A surface made mostly of loops, with charged side chains and exposed backbone lying beside small nonpolar patches, asks a binder to replace water at the polar groups while fitting closely over the rest. The site here, on a Knr4/Smi1-like domain-containing protein from Alphaproteobacteria, poses that problem to a 63-residue minibinder. All structures and binding changes below are a computational model's predictions, not observations.

Target sequence: MVENINDALELYAEREAKFSSFGAAVLKRRDRFLDGLDDVVNLLGLPESYARCAREIRMEGVALGYFDLCPGDTQDLCRSLLRLNGDGRNPVLPVNLLSVAAFDADIVAVTKGSPHHATGTVYFVDVTTSSKPQISAIADNFVDFLVLAGALDQAVLEDYDEPETMVGALALRLGCEGYAEKWKLIARMAV

Starting binder: RIEKARRKGVAAIRNFLEYARENPEITPEEVAYQLHVLREVVATALRNLGVPVSPEDIAHGRT

Co-folded model of the target and the binder:
């Protein structure tokens, strides 16, 4: 089931209230429109699943535990997206994927969208293990990705003995066994 | 965790440079900008973990 943006924001607000003194990841709504974002969405072919989140949620300077939501520029999401997917694009990234976040040097990417379909499968693109990138689907949509990133952050903050078990179970519930297996590996990279 | 992130940054840069050597149709100007962006991403990841680094530090092998 695809969760809406409001559900993700409520989860992060609850975590902030409980863990703010420990540096818990924070997601907040934008207080004004981001000028130029729709032009970038159209230019790059960003899927509506991601674009909706980018319009409503502040991503500039935001780290969700281990994921940087604006890795091409800490202050300007439009510039970040243009750098990551334009002239500054890592050429190992398949042409149908758009870079939208980072986990260390690894890439979180989304499938290009079309006007008639709200596509937006989220992929983890491992560019560090070998010279050939390893690409794994990790969420059906960007909202599910945001929920999972926050769950990983929370599992680490609670000093959970096996954070991969908690995150893997959530990834299975929101998606499938393949997502669960990859999120377990991601969790092990985080700790 | 910081050490894992450092090693991944080094590996990503090495893998990118290997790819660029294998694909000479990518011009030196394109490679330079792509590398600049990659270094900036790596530096930000390390800064998010509390390490005061810059893209120049990554370029010169400083950690």
């Amino acid at each position: 089931m695809v969760e809406n943006i409001n559900d993700a924001l409520e989860l992060y607000a609850e975590r902030e209230a409980k863990f703010s003194s420990f540096g818990a990841a924070v997601l907040k709504r934008r207080d004004r429109f981001l000028d130029g974002l729709d032009d970038v969405v159209n230019l790059l072919g960003l899927p509506e699943s991601y674009a909706r989140c980018a319009r409503e949620i502040r991503m500039e300077g935001v780290a969700l535990g281990y994921f940087d939501l604006c890795p091409g520029d800490t202050q300007d999401l439009c510039r970040s997206l243009l750098r990551l997917n334009g002239d500054g694009r890592n050429p190992v990234l398949p042409v149908n994927l758009l870079s939208v976040a980072a986990f260390d040097a690894d890439i979180v990417a989304v499938t290009k969208g079309s006007p008639h379909h709200a596509t937006g499968t989220v992929y983890f693109v491992d560019v560090t293990t070998s010279s050939k990138p390893q690409i794994s689907a990790i969420a059906d949509n960007f909202v599910d990705f945001l929920v999972l990133a926050g769950a990983l952050d929370q599992a680490v903050l609670e000093d959970y003995d096996e954070p991969e078990t908690m995150v893997g179970a959530l990834a299975l519930r929101l998606g499938c066994e393949g997502y669960a297996e990859k999120w377990k590996l991601i969790a092990r990279m985080a700790v | 965790r910081i050490e894992k992130a450092r090693r991944k940054g080094v590996a990503a840069i090495r893998n990118f440079l290997e790819y660029a050597r294998e694909n000479p149709e990518i011009t030196p100007e394109e490679v330079a900008y792509q590398l600049h962006v990659l270094r900036e991403v790596v530096a930000t990841a390390l800064r998010n973990l509390g390490v005061p680094v810059s893209p120049e530090d990554i370029a010169h092998g400083r950690t």

The binder meets the target mainly with its first two helices. Binder residues named here are numbered 60 or below, and target residues 63 or above. Each design is made from and compared with the parent sequence, the best so far, which changes only when a design improves on it.

What does Y19W/I26V do to the starting binder? It makes a poorer predicted binder. Trp19, in helix 1, rests against the target's Pro91 and Val92 as Tyr19 did, but the shorter Val26, in the following loop, loses Ile26's contact with Pro91. That lost reach may be the cost, though the bulkier ring could share the blame.

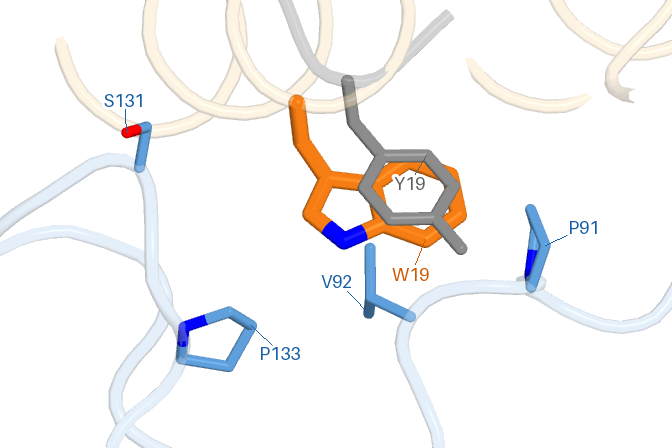
Y19W beside the target's Pro91 and Val92, with the old side chain gray, the new one orange and target residues blue. These views use one predicted model apiece and draw its polar contacts as dashes; the text counts only contacts that most of the models share.

How does K8M/I26F fare? It is predicted to be very harmful, and the model cannot place the binder reliably. In the parent sequence, Lys8 of helix 1 forms salt bridges with the target's Asp104 and Asp106. Methionine has similar length but no charge, and Phe26 may also fit poorly against Pro91.

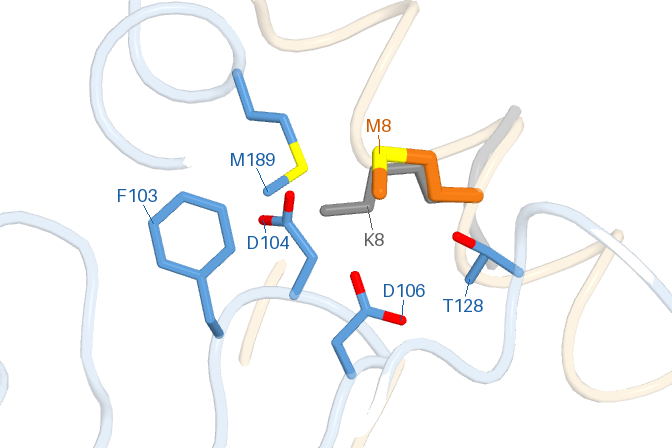
K8M laid onto the parent's pose, near the target's Asp104, Asp106 and Thr128.

What about K8A/Y19R? This is a far poorer predicted binder, again with an uncertain placement. Alanine cannot pair with the aspartates, and arginine puts a charge where Tyr19 covered nonpolar Pro91 and Val92. Both neutral replacements of Lys8 suggest that its charge matters, but neither comes alone.

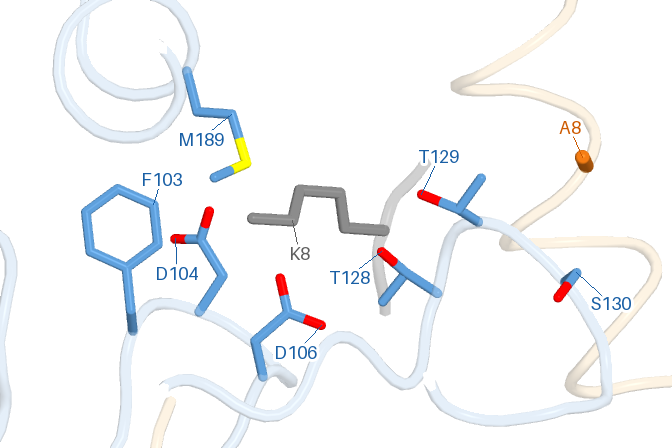
K8A laid onto the parent's pose, near the target's Asp104, Asp106 and Thr128.

What follows from A11V/A12Y, in helix 1? The pair is predicted to be very harmful, leaving no trustworthy complex. The binder's Ala11 sits against the target's Thr128, while Ala12 grazes Ala105, Val127 and Thr128. The helix probably lies too close here for one or both larger side chains.

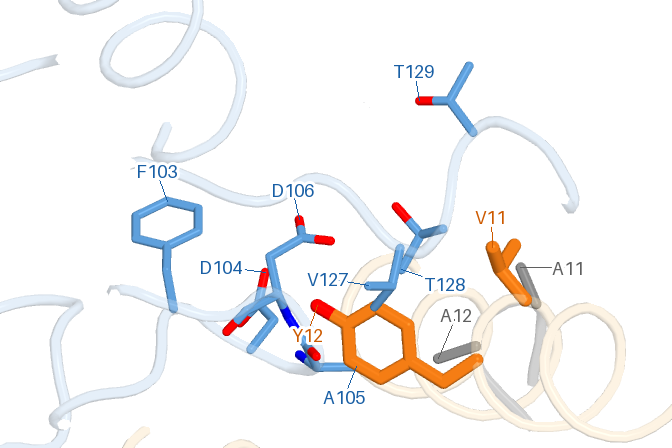
A11V/A12Y laid onto the parent's pose, near the target's Ala105, Val127 and Thr128.

How does R1N/Y19R compare? It is a much poorer predicted binder, with no dependable binding geometry. The binder's terminal Arg1 lies along the target's Tyr66 and Ala190 and pairs with Asp104, a job for which asparagine lacks both length and charge. Arg19 appears again, so the fault could lie with either mutation.

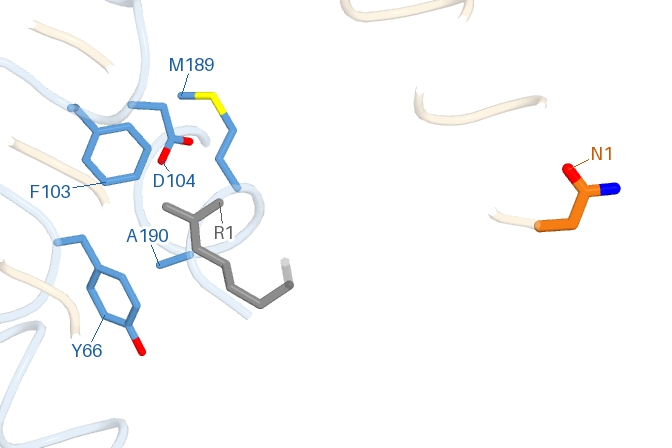
R1N laid onto the parent's pose, near the target's Tyr66, Asp104 and Ala190.

What happens with N15D/Y19F? These mutations are predicted to be very harmful, and the binder's position becomes uncertain. Asn15, in helix 1, hydrogen-bonds to the backbone of the target's Val127, Thr128 and Ser130. Aspartate is similar in shape but cannot donate hydrogen bonds, a plausible cause, although Phe19's missing hydroxyl may also matter.

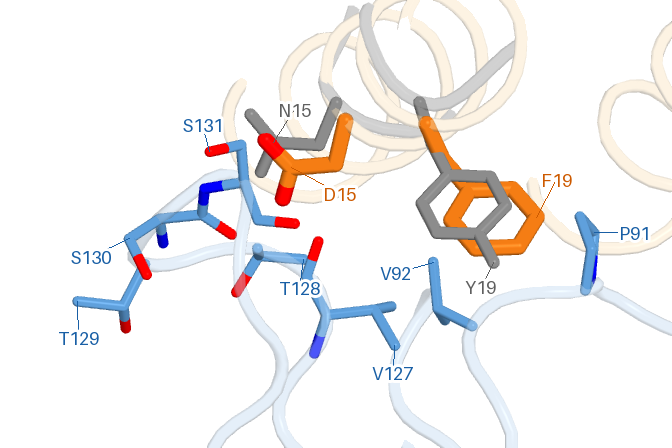
N15D/Y19F laid onto the parent's pose, near the target's Pro91, Val92 and the Val127 to Ser131 loop.

What does K8R/T44S change? It gives a better predicted binder and becomes the parent sequence. Arg8 keeps the salt bridges to Asp104 and Asp106, while adding a hydrogen bond to the target's Thr128 and contact with Met189, as its broad guanidinium group allows. In helix 2, Thr44 only brushed the target's Asp68 and Thr74, whereas Ser44 hydrogen-bonds to Asp68, as does the binder's Asn48 now. Either mutation could supply the gain.

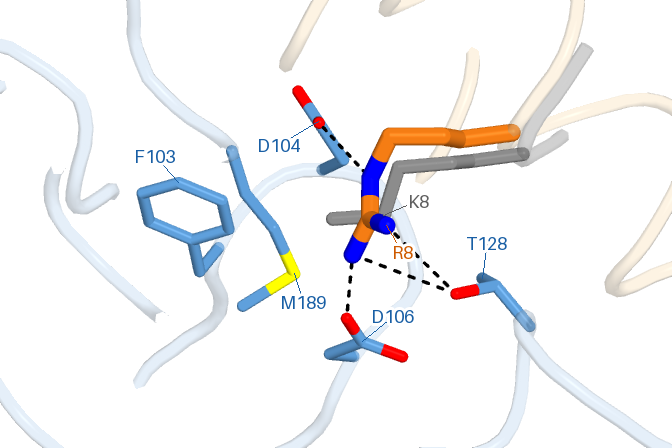
K8R among the target's Asp104, Asp106, Thr128 and Met189.

What if lysine and arginine trade places in K4R/R8K? The result is a far poorer predicted binder, despite an unchanged charge. Lys4, in helix 1, bonded to the backbone of the target's Arg188 and Val191. Arg4 shifts to the Met189 and Ala190 backbone, touches Tyr66 and pairs with Asp104. Positions 1 and 8 both lose their Asp104 salt bridges, and the binder's Gln34 leaves Gly88 and Pro91. Arg4 may be displacing its neighbors, suggesting that placement matters as well as charge.

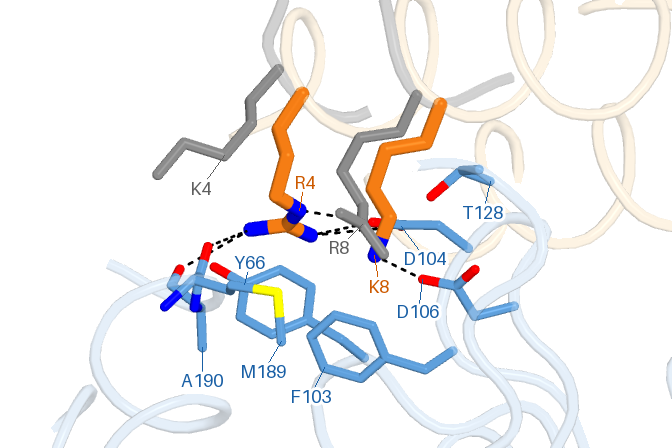
K4R/R8K near the target's Tyr66, Asp104, Asp106, Met189 and Ala190.

How does helix 2 respond to E40Q/A45V? The pair is predicted to be very harmful. Gln40, like Glu40, only skims the surface around the target's Pro71, and Val45 meets Asp104 as Ala45 did. Elsewhere, a few contacts form and Gln34 loses Gly88. These shifts do not explain so large a loss, though branched valine may crowd Asp104.

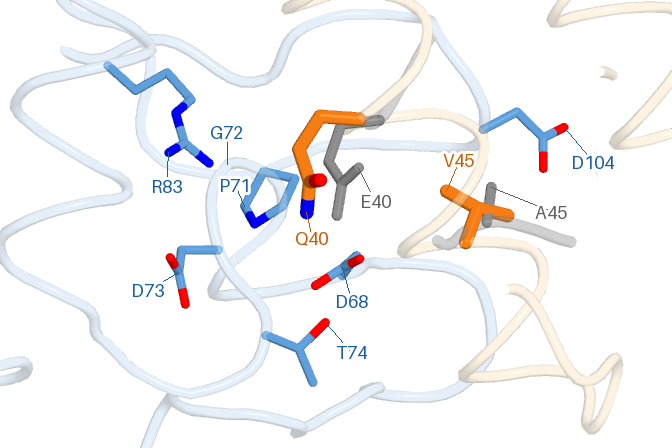
E40Q/A45V near the target's Pro71, Arg83 and Asp104.

What is the effect of N15F/E18F in helix 1? The design is a much poorer predicted binder, and its docking is unresolved. Glu18 made only glancing contact with the target's Ser131, but Asn15 bonded to that loop's backbone. Phenylalanine, like aspartate, has no side-chain hydrogen-bond donor, which would account for both results at position 15, though neither isolates it.

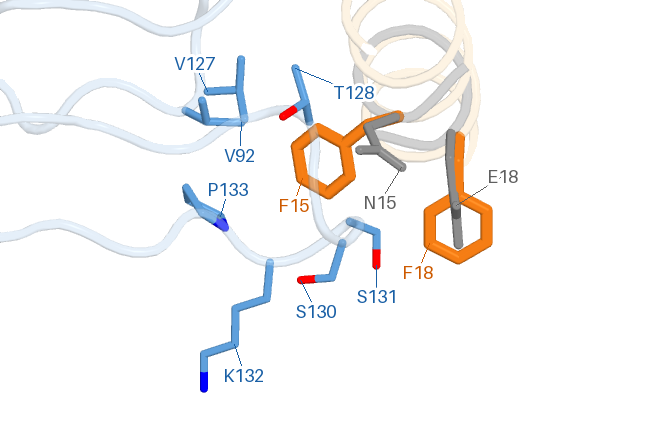
N15F/E18F laid onto the parent's pose, near the target's Val127, Thr128, Ser130 and Ser131.

Where does R1G/V37H lead? It is predicted to be very harmful, with no credible arrangement of the two chains. Glycine removes the side chain that reached the target's Tyr66, Asp104 and Ala190. In helix 2, Val37 sits against the target's Gly88, where a larger, polar histidine may not fit.

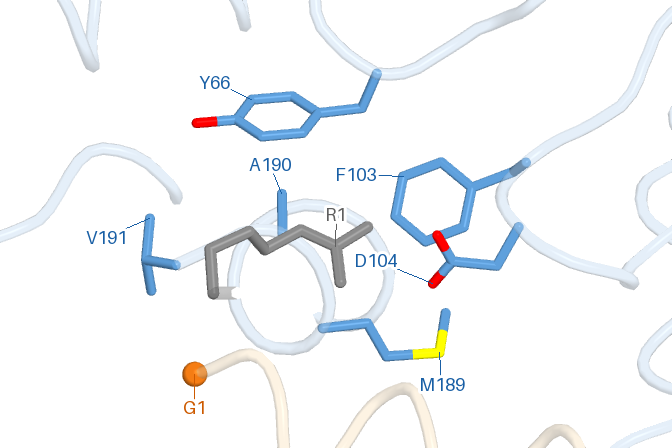
R1G laid onto the parent's pose, near the target's Tyr66, Asp104 and Ala190.

And Q34M/E40H, both in helix 2? This is a far poorer predicted binder, which the model cannot position with confidence. Gln34 lay against the target's Gly88 and Pro91, while Glu40 hardly reached Pro71 and Gly72. The old contacts offer no clear explanation.

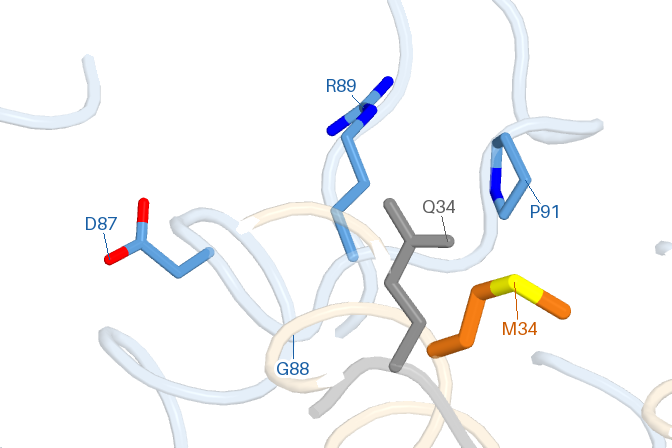
Q34M laid onto the parent's pose, near the target's Gly88 and Pro91.

What does V10K/E40F do? It is predicted to be helpful, and both mutations join the parent sequence. Position 10, in helix 1, has no persistent target contact before or after. Phe40 spreads over the target's Pro71, Gly72 and Asp73, which glutamate scarcely reached. A nonpolar ring suits proline and flat backbone, making it the likelier contributor, though an indirect effect of Lys10 is possible.

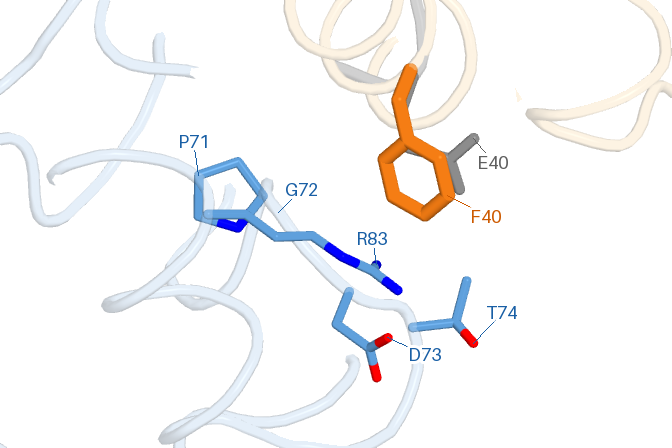
E40F beside the target's Pro71, Gly72 and Asp73.

What comes of I58V/H60Q, in helix 3? The design is a better predicted binder and becomes the parent sequence. Neither position makes lasting contact with the target in either form, so the contacts leave this gain unexplained. An effect on the binder's own fold is possible.

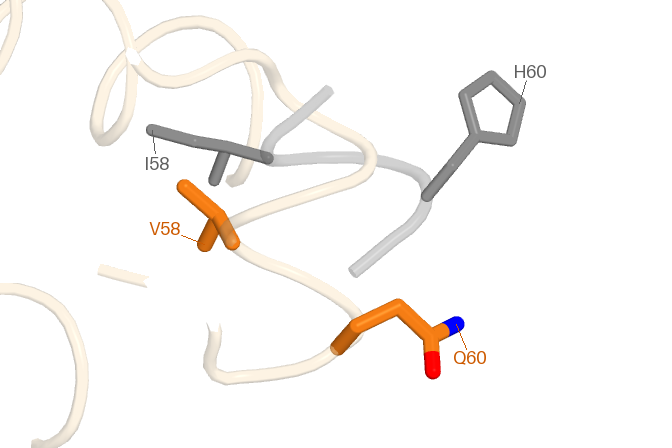
I58V/H60Q, with no target residue close enough to be drawn.

How does A5L/F40E perform? It is predicted to be harmful. Glu40 gives up the ring's coverage, only grazing the target's Pro71 and Arg83. In helix 1, Leu5 presses on Asp104, which Ala5 hardly reached, while Lys4 loses its bond to Arg188 and Ala45 leaves Asp104. Both the lost ring and crowding near the aspartate could contribute.

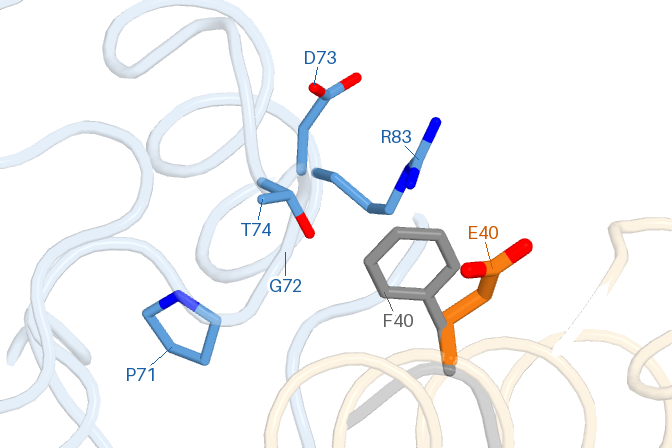
F40E near the target's Pro71, Gly72, Asp73 and Arg83.

What about F40E/S44Q? This pair is predicted to be harmless, about level with the parent sequence, which is retained. Glu40 now forms a salt bridge with the target's Arg83. Gln44 keeps the Asp68 hydrogen bond, bonds to the backbone of Cys70 and Thr74, and touches Pro71, while the binder's Phe16 and Tyr19 rearrange around Pro91. These polar contacts may compensate for the missing ring.

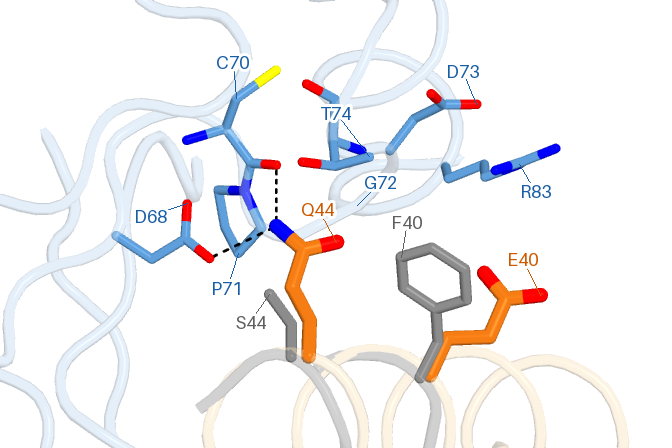
F40E/S44Q near the target's Asp68, Cys70, Pro71, Thr74 and Arg83.

The best design overall carries K8R/V10K/E40F/T44S/I58V/H60Q. It is a far better predicted binder than the starting sequence, and its interface is modeled with confidence.

Final binder: RIEKARRRGKAAIRNFLEYARENPEITPEEVAYQLHVLRFVVASALRNLGVPVSPEDVAQGRT

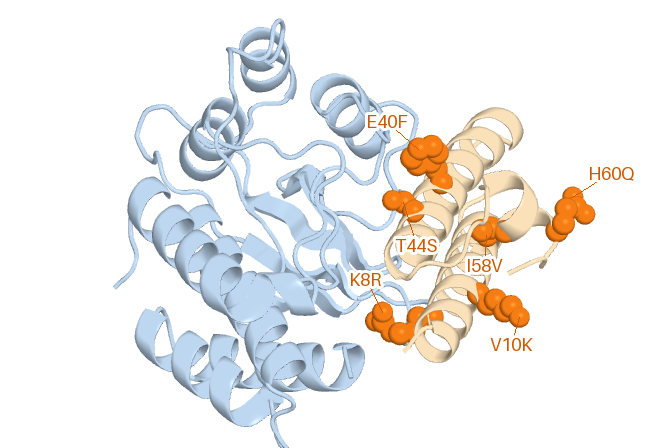
The final complex, with the target pale blue, the binder pale orange and side chains that differ from the start as orange spheres.

Since every design changes two positions, the lessons for individual residues are inferences. The predictions favor long, positive binder side chains around the target's Asp104 and Asp106: Arg1 and Arg8 for salt bridges, with Lys4 holding the backbone of Arg188 and Val191. They favor small residues at 11 and 12, and Asn15 as a hydrogen-bond donor to the Val127 to Ser131 loop. Phe16, Tyr19 and Ile26 cover the patch around Pro91, while Tyr33, Gln34 and Val37 lie against Gly88.

Farther along helix 2, the predictions favor Ser44 and Asn48 bonding to Asp68 and Phe40 over Pro71, with the polar Glu40/Gln44 pair as a comparable alternative. They disfavor designs that remove the charge at 1 or 8, put arginine at 4 or 19, replace Asn15 with a residue that cannot donate, or add bulk at the close approaches of positions 5, 11, 12, 37 and 45.